The target is a Drosophila melanogaster protein, or possibly one domain of it.

Target sequence: MAPKFNNSADVLTLNIVDLRKIVPPAEIECLEQKKRNEEELKAEREDIHVKLNKTLQRLIRVDDQLEVDRISDQEYRYLESLRRRMSLRHQLLAERLVRVGSRLARAKFELSKLETAIYENLLNRGLI

Starting nanobody, numbered sequentially along the chain: EVQLVESGGGLVQAGGSLRLSCVASGIIDRDDMMAWYRQPPGNERDWVATIIRKVELYADSVKGRFTVSRDNAKNTLYLQMNSLEPEDTATYYCWDEDNEIWGQGTLVTVSS

Folding the sequences together gives this model.
Amino acid sequence: MAPKFNNSADVLTLNIVDLRKIVPPAEIECLEQKKRNEEELKAEREDIHVKLNKTLQRLIRVDDQLEVDRISDQEYRYLESLRRRMSLRHQLLAERLVRVGSRLARAKFELSKLETAIYENLLNRGLI
Amino acid sequence: EVQLVESGGGLVQAGGSLRLSCVASGIIDRDDMMAWYRQPPGNERDWVATIIRKVELYADSVKGRFTVSRDNAKNTLYLQMNSLEPEDTATYYCWDEDNEIWGQGTLVTVSS
């Protein structure tokens, strides 16, 4: 069955109706909690993206330094060790990003599911 | 605004042990790369050990003698130094990759 409630807007009918007047307080709180959860996951994803970008920029700088003709053996060993350490960090951050993406997809689904249930209830009761 | 404070340095005889601590003043992400560096007198700062989550990496000169660890509940990074030698004499610094900050350092002197 196609989703009943997949408009961009937001509109989500819920936006144009004062929900506090016609939806039980417990459902309003549940809706707000799911919205907060989604926003927290989006923030976590953005934080991971920032860290990944910083790690990649550091790796680029290390690779550039490794290509310098005058590099000493000591500096070469240090930079290779640093590259290995930063590559490991990048791998761990990428893994975390995949997991946050999955959690965000579930959070979006659960929010949409609740919004649809509220919309259908209000429609059945003639309130919208 | 994270600040790092090292402690535990001092004078120790060769063959002895010391444990360094690095306390962070703010919350440190568990994916943050934390490290120990040291600066021997008259020399440049050298990498000693790194920890990312549970993965520990060591410079060849300290493998088997030093152990890095962290206690996330206490926001503390540790360096256990065993079988110390005079060549381990240095100021030891804590480094936080995410915040790009150094601690103030703690001096370790190993006498023969």
């Amino acid at each position: 069955m196609a989703p009943k409630f997949n408009n961009s807007a937001d509109v989500l009918t819920l936006n144009i109706v004062d929900l506090r007047k016609i939806v039980p307080p417990a459902e309003i709180e549940c809706l707000e909690q799911k919205k907060r959860n989604e926003e927290e996951l989006k923030a976590e994803r953005e934080d991971i993206h920032v860290k990944l970008n910083k790690t990649l920029q550091r790796l680029i700088r290390v690779d550039d330094q490794l290509e310098v003709d005058r590099i000493s053996d000591q500096e070469y060993r240090y930079l290779e060790s640093l590259r290995r350490r930063m590559s490991l960090r990048h791998q761990l951050l990428a893994e975390r990003l995949v997991r946050v993406g999955s959690r965000l997809a579930r959070a979006k689904f659960e929010l949409s599911k609740l919004e649809t249930a509220i919309y259908e209830n209000l429609l059945n009761r003639g309130l919208i | 605004e994270v600040q790092l404070v090292e402690s535990g340095g001092g004078l120790v005889q060769a063959g002895g042990s010391l444990r360094l601590s690095c306390v962070a003043s703010g919350i440190i992400d568990r994916d943050d790369m934390m490290a120990w560096y040291r600066q021997p007198p008259g020399n440049e700062r050298d990498w000693v050990a790194t920890i990312i989550r549970k993965v520990e990496l060591y410079a060849d000169s300290v493998k088997g003698r030093f152990t890095v660890s962290r206690d996330n509940a206490k926001n503390t990074l540790y360096l256990q130094m065993n079988s110390l030698e005079p060549e381990d004499t240095a100021t030891y610094y804590c480094w936080d990759e995410d915040n790009e900050i150094w601690g103030q350092g703690t001096l370790v002197t190993v006498s023969s």

Every structure and outcome here was computed, and none was measured.

The first mutant, I52K/R53A in the binder's CDR2, underperformed the starting design in silico. I52 had rested against the target's L88 and L92, while R53 sat close to the like-charged target R99. Removing that repulsion sounds helpful, but lysine at 52 brought a new positive charge to a hydrophobic spot surrounded by arginines, which may have outweighed any gain. No reliable binding mode emerged, and the starting design stayed as the template.

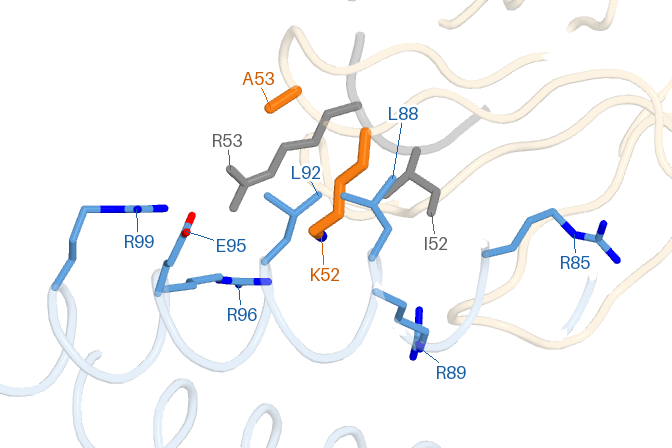
I52K/R53A with target R85, L88, R89, L92, E95, R96 and R99, showing old side chains in gray, new ones in orange and target residues in blue. These views use one predicted model apiece and draw its polar contacts as dashes; only those that persist from model to model count as bonds in the text.

L57T/D98S was predicted to be damaging. In the template, L57 of CDR2 lay against target R85, and D98 of CDR3 formed salt bridges with target K51 and R89. Threonine offers less hydrophobic surface and serine has no charge, so either swap could explain why the mutant had no convincing placement.

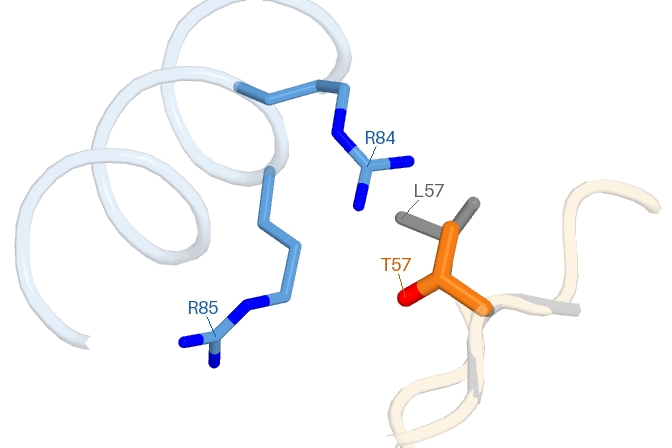
L57T overlaid on the template's pose, beside target R84 and R85.

The CDR1 pair R30E/M33V also underperformed in silico. Binder R30 had no consistent partner, whereas M33 reached target R85, M86 and R89. The mutant's contacts could not be assigned, but a short, branched valine probably cannot cover the surface that methionine did.

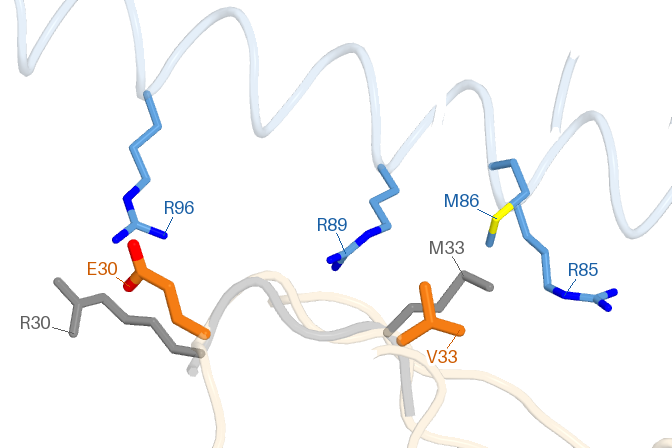
R30E/M33V with target R85, M86, R89 and R96.

M33V/V55N was predicted to be damaging as well. Besides shortening residue 33 again, it put a polar amide in CDR2 where valine had touched target L88, and the modelled complex was unreliable. Suspicion fell on M33V as the repeated swap, though it was never tried alone.

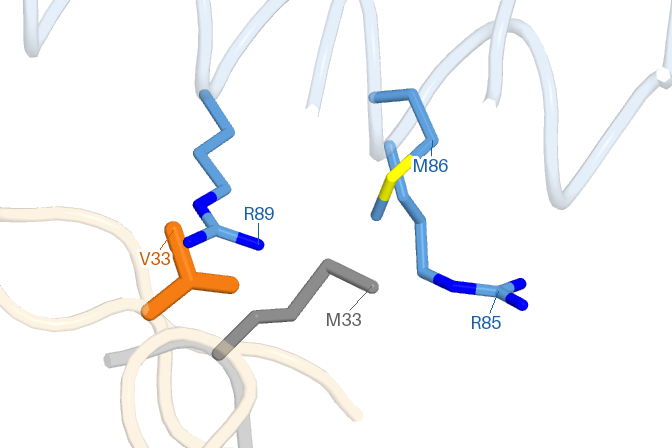
M33V beside target R85, M86 and R89.

With T50Y/V55W, the nanobody underperformed the template in silico. These small CDR2 residues had fitted against target R85 and L88, respectively. Aromatic rings can pair well with arginine and leucine, but here the added bulk may have crowded the interface. There was no trustworthy pose to check that against.

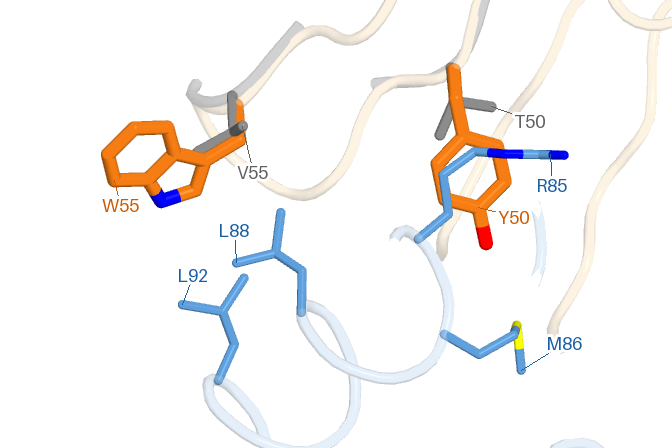
T50Y/V55W overlaid on the template's pose, with target R85, M86, L88 and L92.

D29N/M33L, in CDR1, outperformed the template in silico. D29 had formed a salt bridge with target R96, which N29 only grazed. L33 kept the contact with target R89 but gave up those with R85 and M86, while binder R53 gained packing against target L92. The local losses do not explain an improvement, though the loops may have settled more comfortably overall. Both swaps were carried forward in the new template.

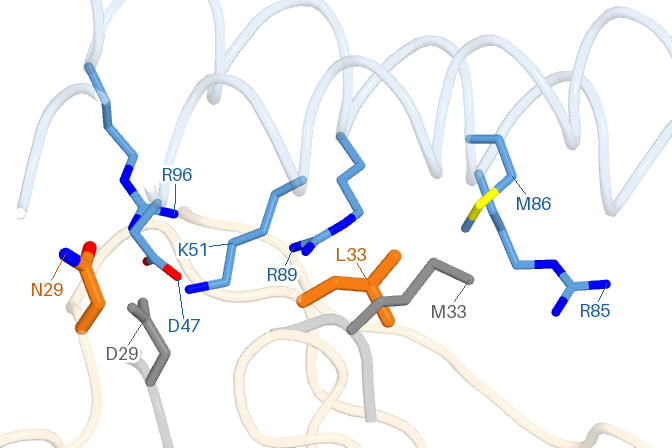
D29N/M33L with target D47, K51, R85, M86, R89 and R96.

On that background, D32W/R53K was predicted to be severely damaging. D32 in CDR1 had paired with target R89, and R53 lay on target L92 and bridged to E95, despite the nearby R99. Tryptophan removed an acid, while lysine kept the charge but lacked arginine's flat, hydrogen-bonding guanidinium group. Either could account for the loss of a clear binding mode.

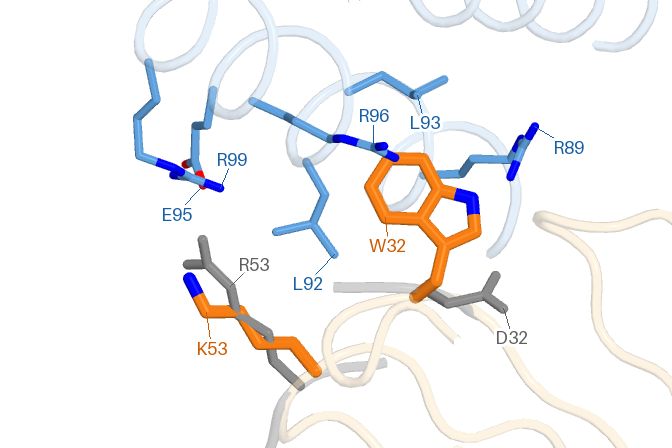
D32W/R53K with target R89, L92, L93, E95, R96 and R99.

L33Q/D98E underperformed by a wide margin in silico. L33 had leaned on target R89, and D98 now bridged to target R89 and R96 while touching K51. The mutant could not be placed with confidence. Glutamine may have been too polar for the packing role, or glutamate's extra methylene may have misaligned the salt bridges.

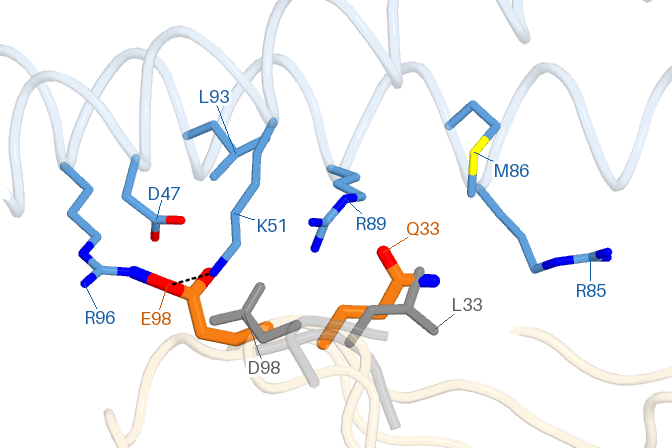
L33Q/D98E with target D47, K51, R85, M86, R89, L93 and R96.

The prediction for D31S/E100K was strongly damaging. In the template, D31 of CDR1 contacted target L92 and R96 and paired with R99, while E100 of CDR3 paired with target K54. Removing one negative charge and reversing another probably spoiled the match to this basic surface, and no dependable complex was found.

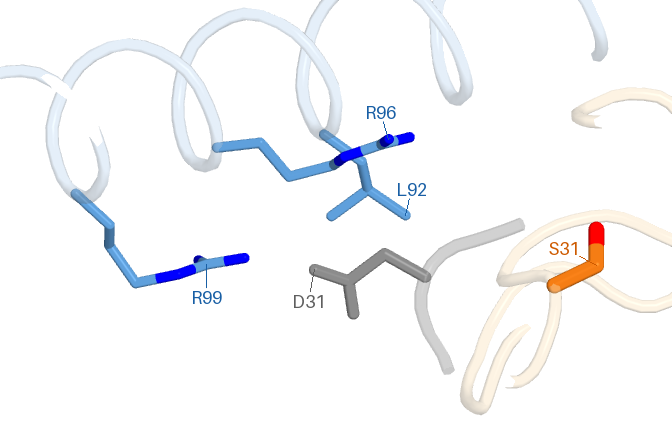
D31S overlaid on the template's pose, with target L92, R96 and R99.

D31E/V55L fell far below the template in silico. Both swaps preserved the chemistry but lengthened the side chain, at the salt bridge to target R99 and the contact with target L88, respectively. The new contacts were uncertain, but the result suggests that size mattered at one site or both.

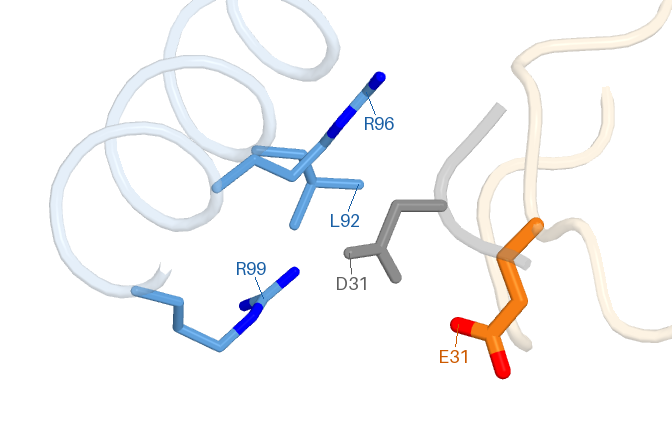
D31E superimposed on the template's pose, near target L92, R96 and R99.

N29S/L57N was predicted to be highly damaging. N29 had merely brushed target R96, whereas L57 lay along target R84 and R85. Arginine's aliphatic stem is a useful surface for a hydrophobic partner, so the polar swap at 57 seems the likelier reason that the mutant lacked a credible pose.

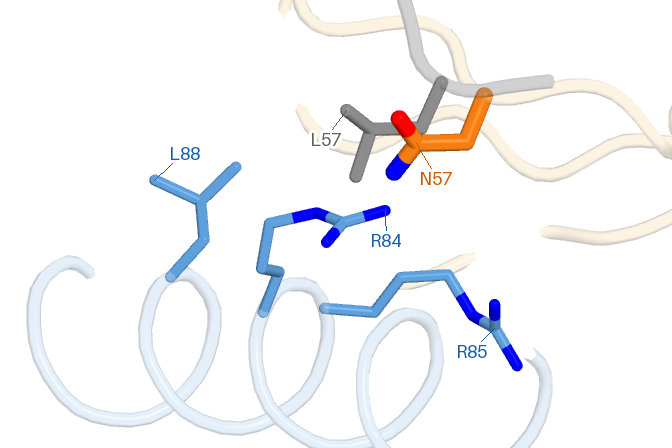
L57N with target R84, R85 and L88.

L57D/E100D likewise underperformed badly in silico. Aspartate at 57 might seem a natural partner for target R84 and R85, but it sacrificed leucine's packing, and no well-defined interface replaced the old one. The shorter acid at 100 may also have struggled to reach target K54.

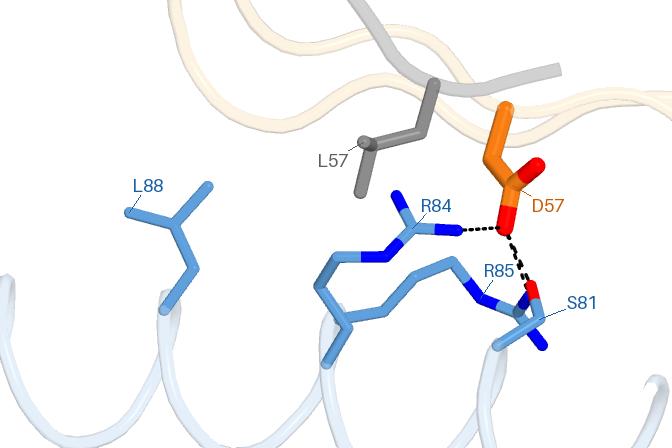
L57D with target S81, R84, R85 and L88.

K54S/L57F, in the binder's CDR2, was predicted to be strongly advantageous. F57 kept leucine's contacts with target R84 and R85 and extended to L88. Elsewhere, binder framework residue W47 picked up target Y78, and binder I52 traded target R89 for R85. A phenyl ring plausibly suits this patch because it can lie against both arginine and leucine. Binder residue 54 had no consistent contact before or after, but shedding its positive charge could also have helped near so basic a target, so the credit cannot be divided. This mutant became the template.

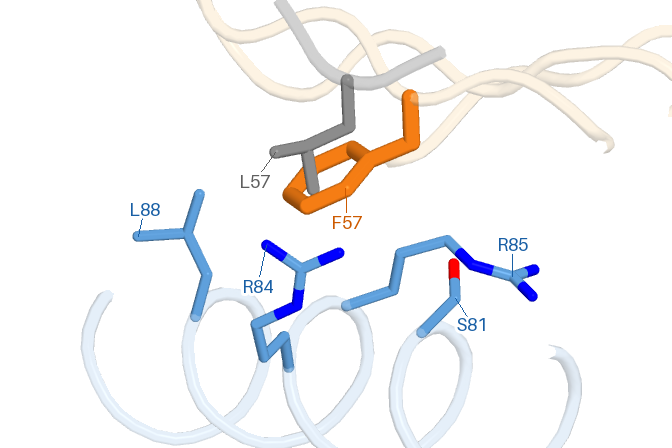
L57F with target S81, R84, R85 and L88.

F57L/E97Q greatly underperformed the new template in silico. It took away the ring that had spanned target R84, R85 and L88, and neutralized a CDR3 glutamate that had bridged to target R58 and R89. Glutamine can hydrogen bond but cannot form an ion pair. Both losses may have contributed to the mutant's uncertain placement.

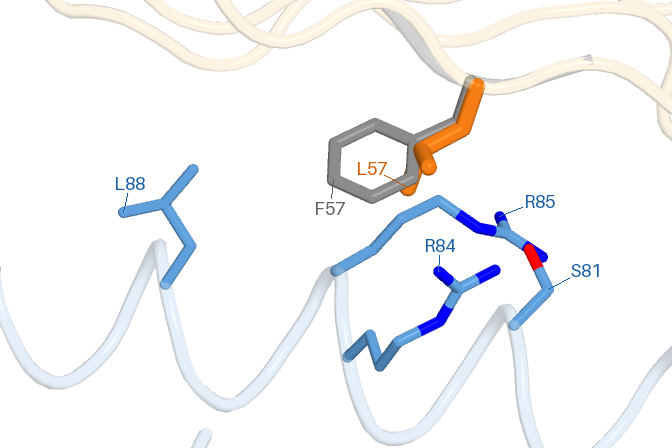
F57L overlaid on the template's pose, with target S81, R84, R85 and L88.

L33V/E97Q was predicted to be very damaging, even with F57 retained. L33 and E97 had both pressed against target R89, so shortening one and neutralizing the other probably undermined the same part of the interface. As with the earlier mutants carrying valine at 33, no reliable pose resulted.

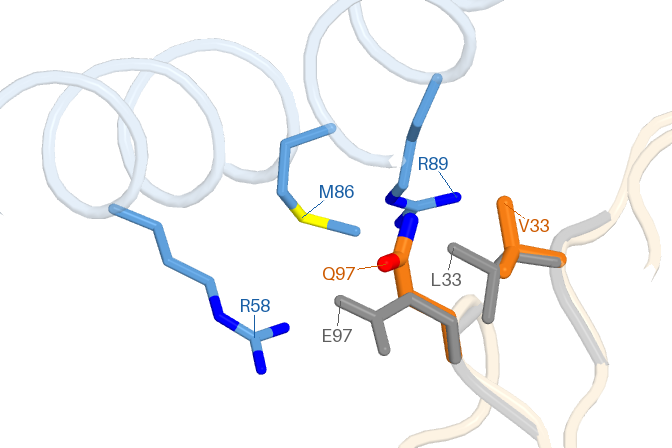
L33V/E97Q overlaid on the template's pose, with target R58, M86 and R89.

I52A/E100V underperformed heavily in silico. Alanine removed most of the side chain that had met target R85 and L88, and valine could not replace the salt bridge to target K54. The binding mode was unresolved, and either loss could have been responsible.

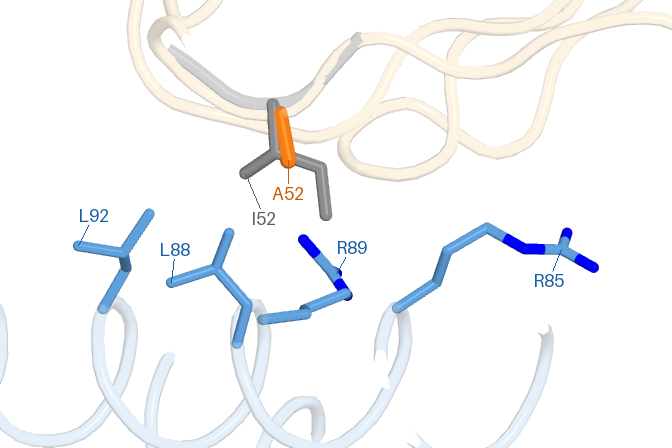
I52A overlaid on the template's pose, with target R85, L88, R89 and L92.

The best design overall was D29N/M33L/K54S/L57F, which far outperformed the starting nanobody in silico, although its interface was predicted with only moderate confidence.

Final sequence: EVQLVESGGGLVQAGGSLRLSCVASGIINRDDLMAWYRQPPGNERDWVATIIRSVEFYADSVKGRFTVSRDNAKNTLYLQMNSLEPEDTATYYCWDEDNEIWGQGTLVTVSS

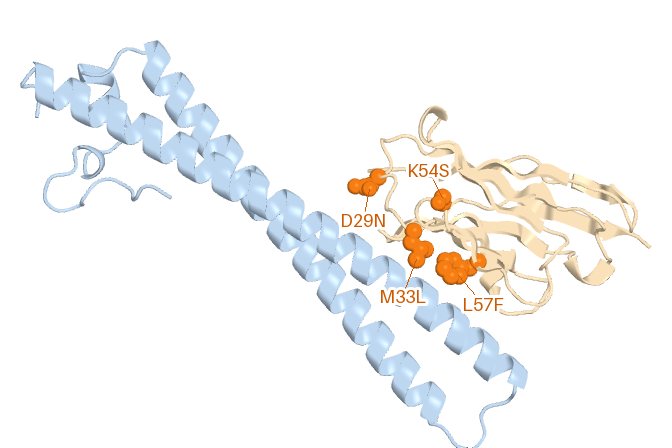
The final complex, with the target in pale blue, the binder in pale orange and the side chains of D29N/M33L/K54S/L57F as orange spheres.

For this basic, helical site, the predictions favored a binder with a hydrophobic patch supported by well-placed acids. In the patch, binder F57 covered target R84, R85 and L88, with W47, T50, I52 and V55 packing alongside and L33 meeting target R89. That argues for an aromatic ring at 57, leucine at 33, aliphatic side chains at 52 and 55, and a small residue at 50. Among the binder's acids, D31 paired with target R99, framework D60 with R77, E97 with R58 and R89, D98 with R89 and R96, and E100 with K54. Binder R53 supplied the opposite charge for target E95, and the best design was neutral at binder positions 29 and 54.

The predictions disfavored mutants that removed or resized the acids at 31, 97, 98 and 100, put polar residues at 52, 55 or 57, placed valine or glutamine at 33, or added large aromatics at 50 and 55. Because every swap came with a partner, these preferences are inferred from pairs, but they point to preserving side-chain length as well as charge, and to keeping hydrophobic cover over the target's R84, R85 and L88.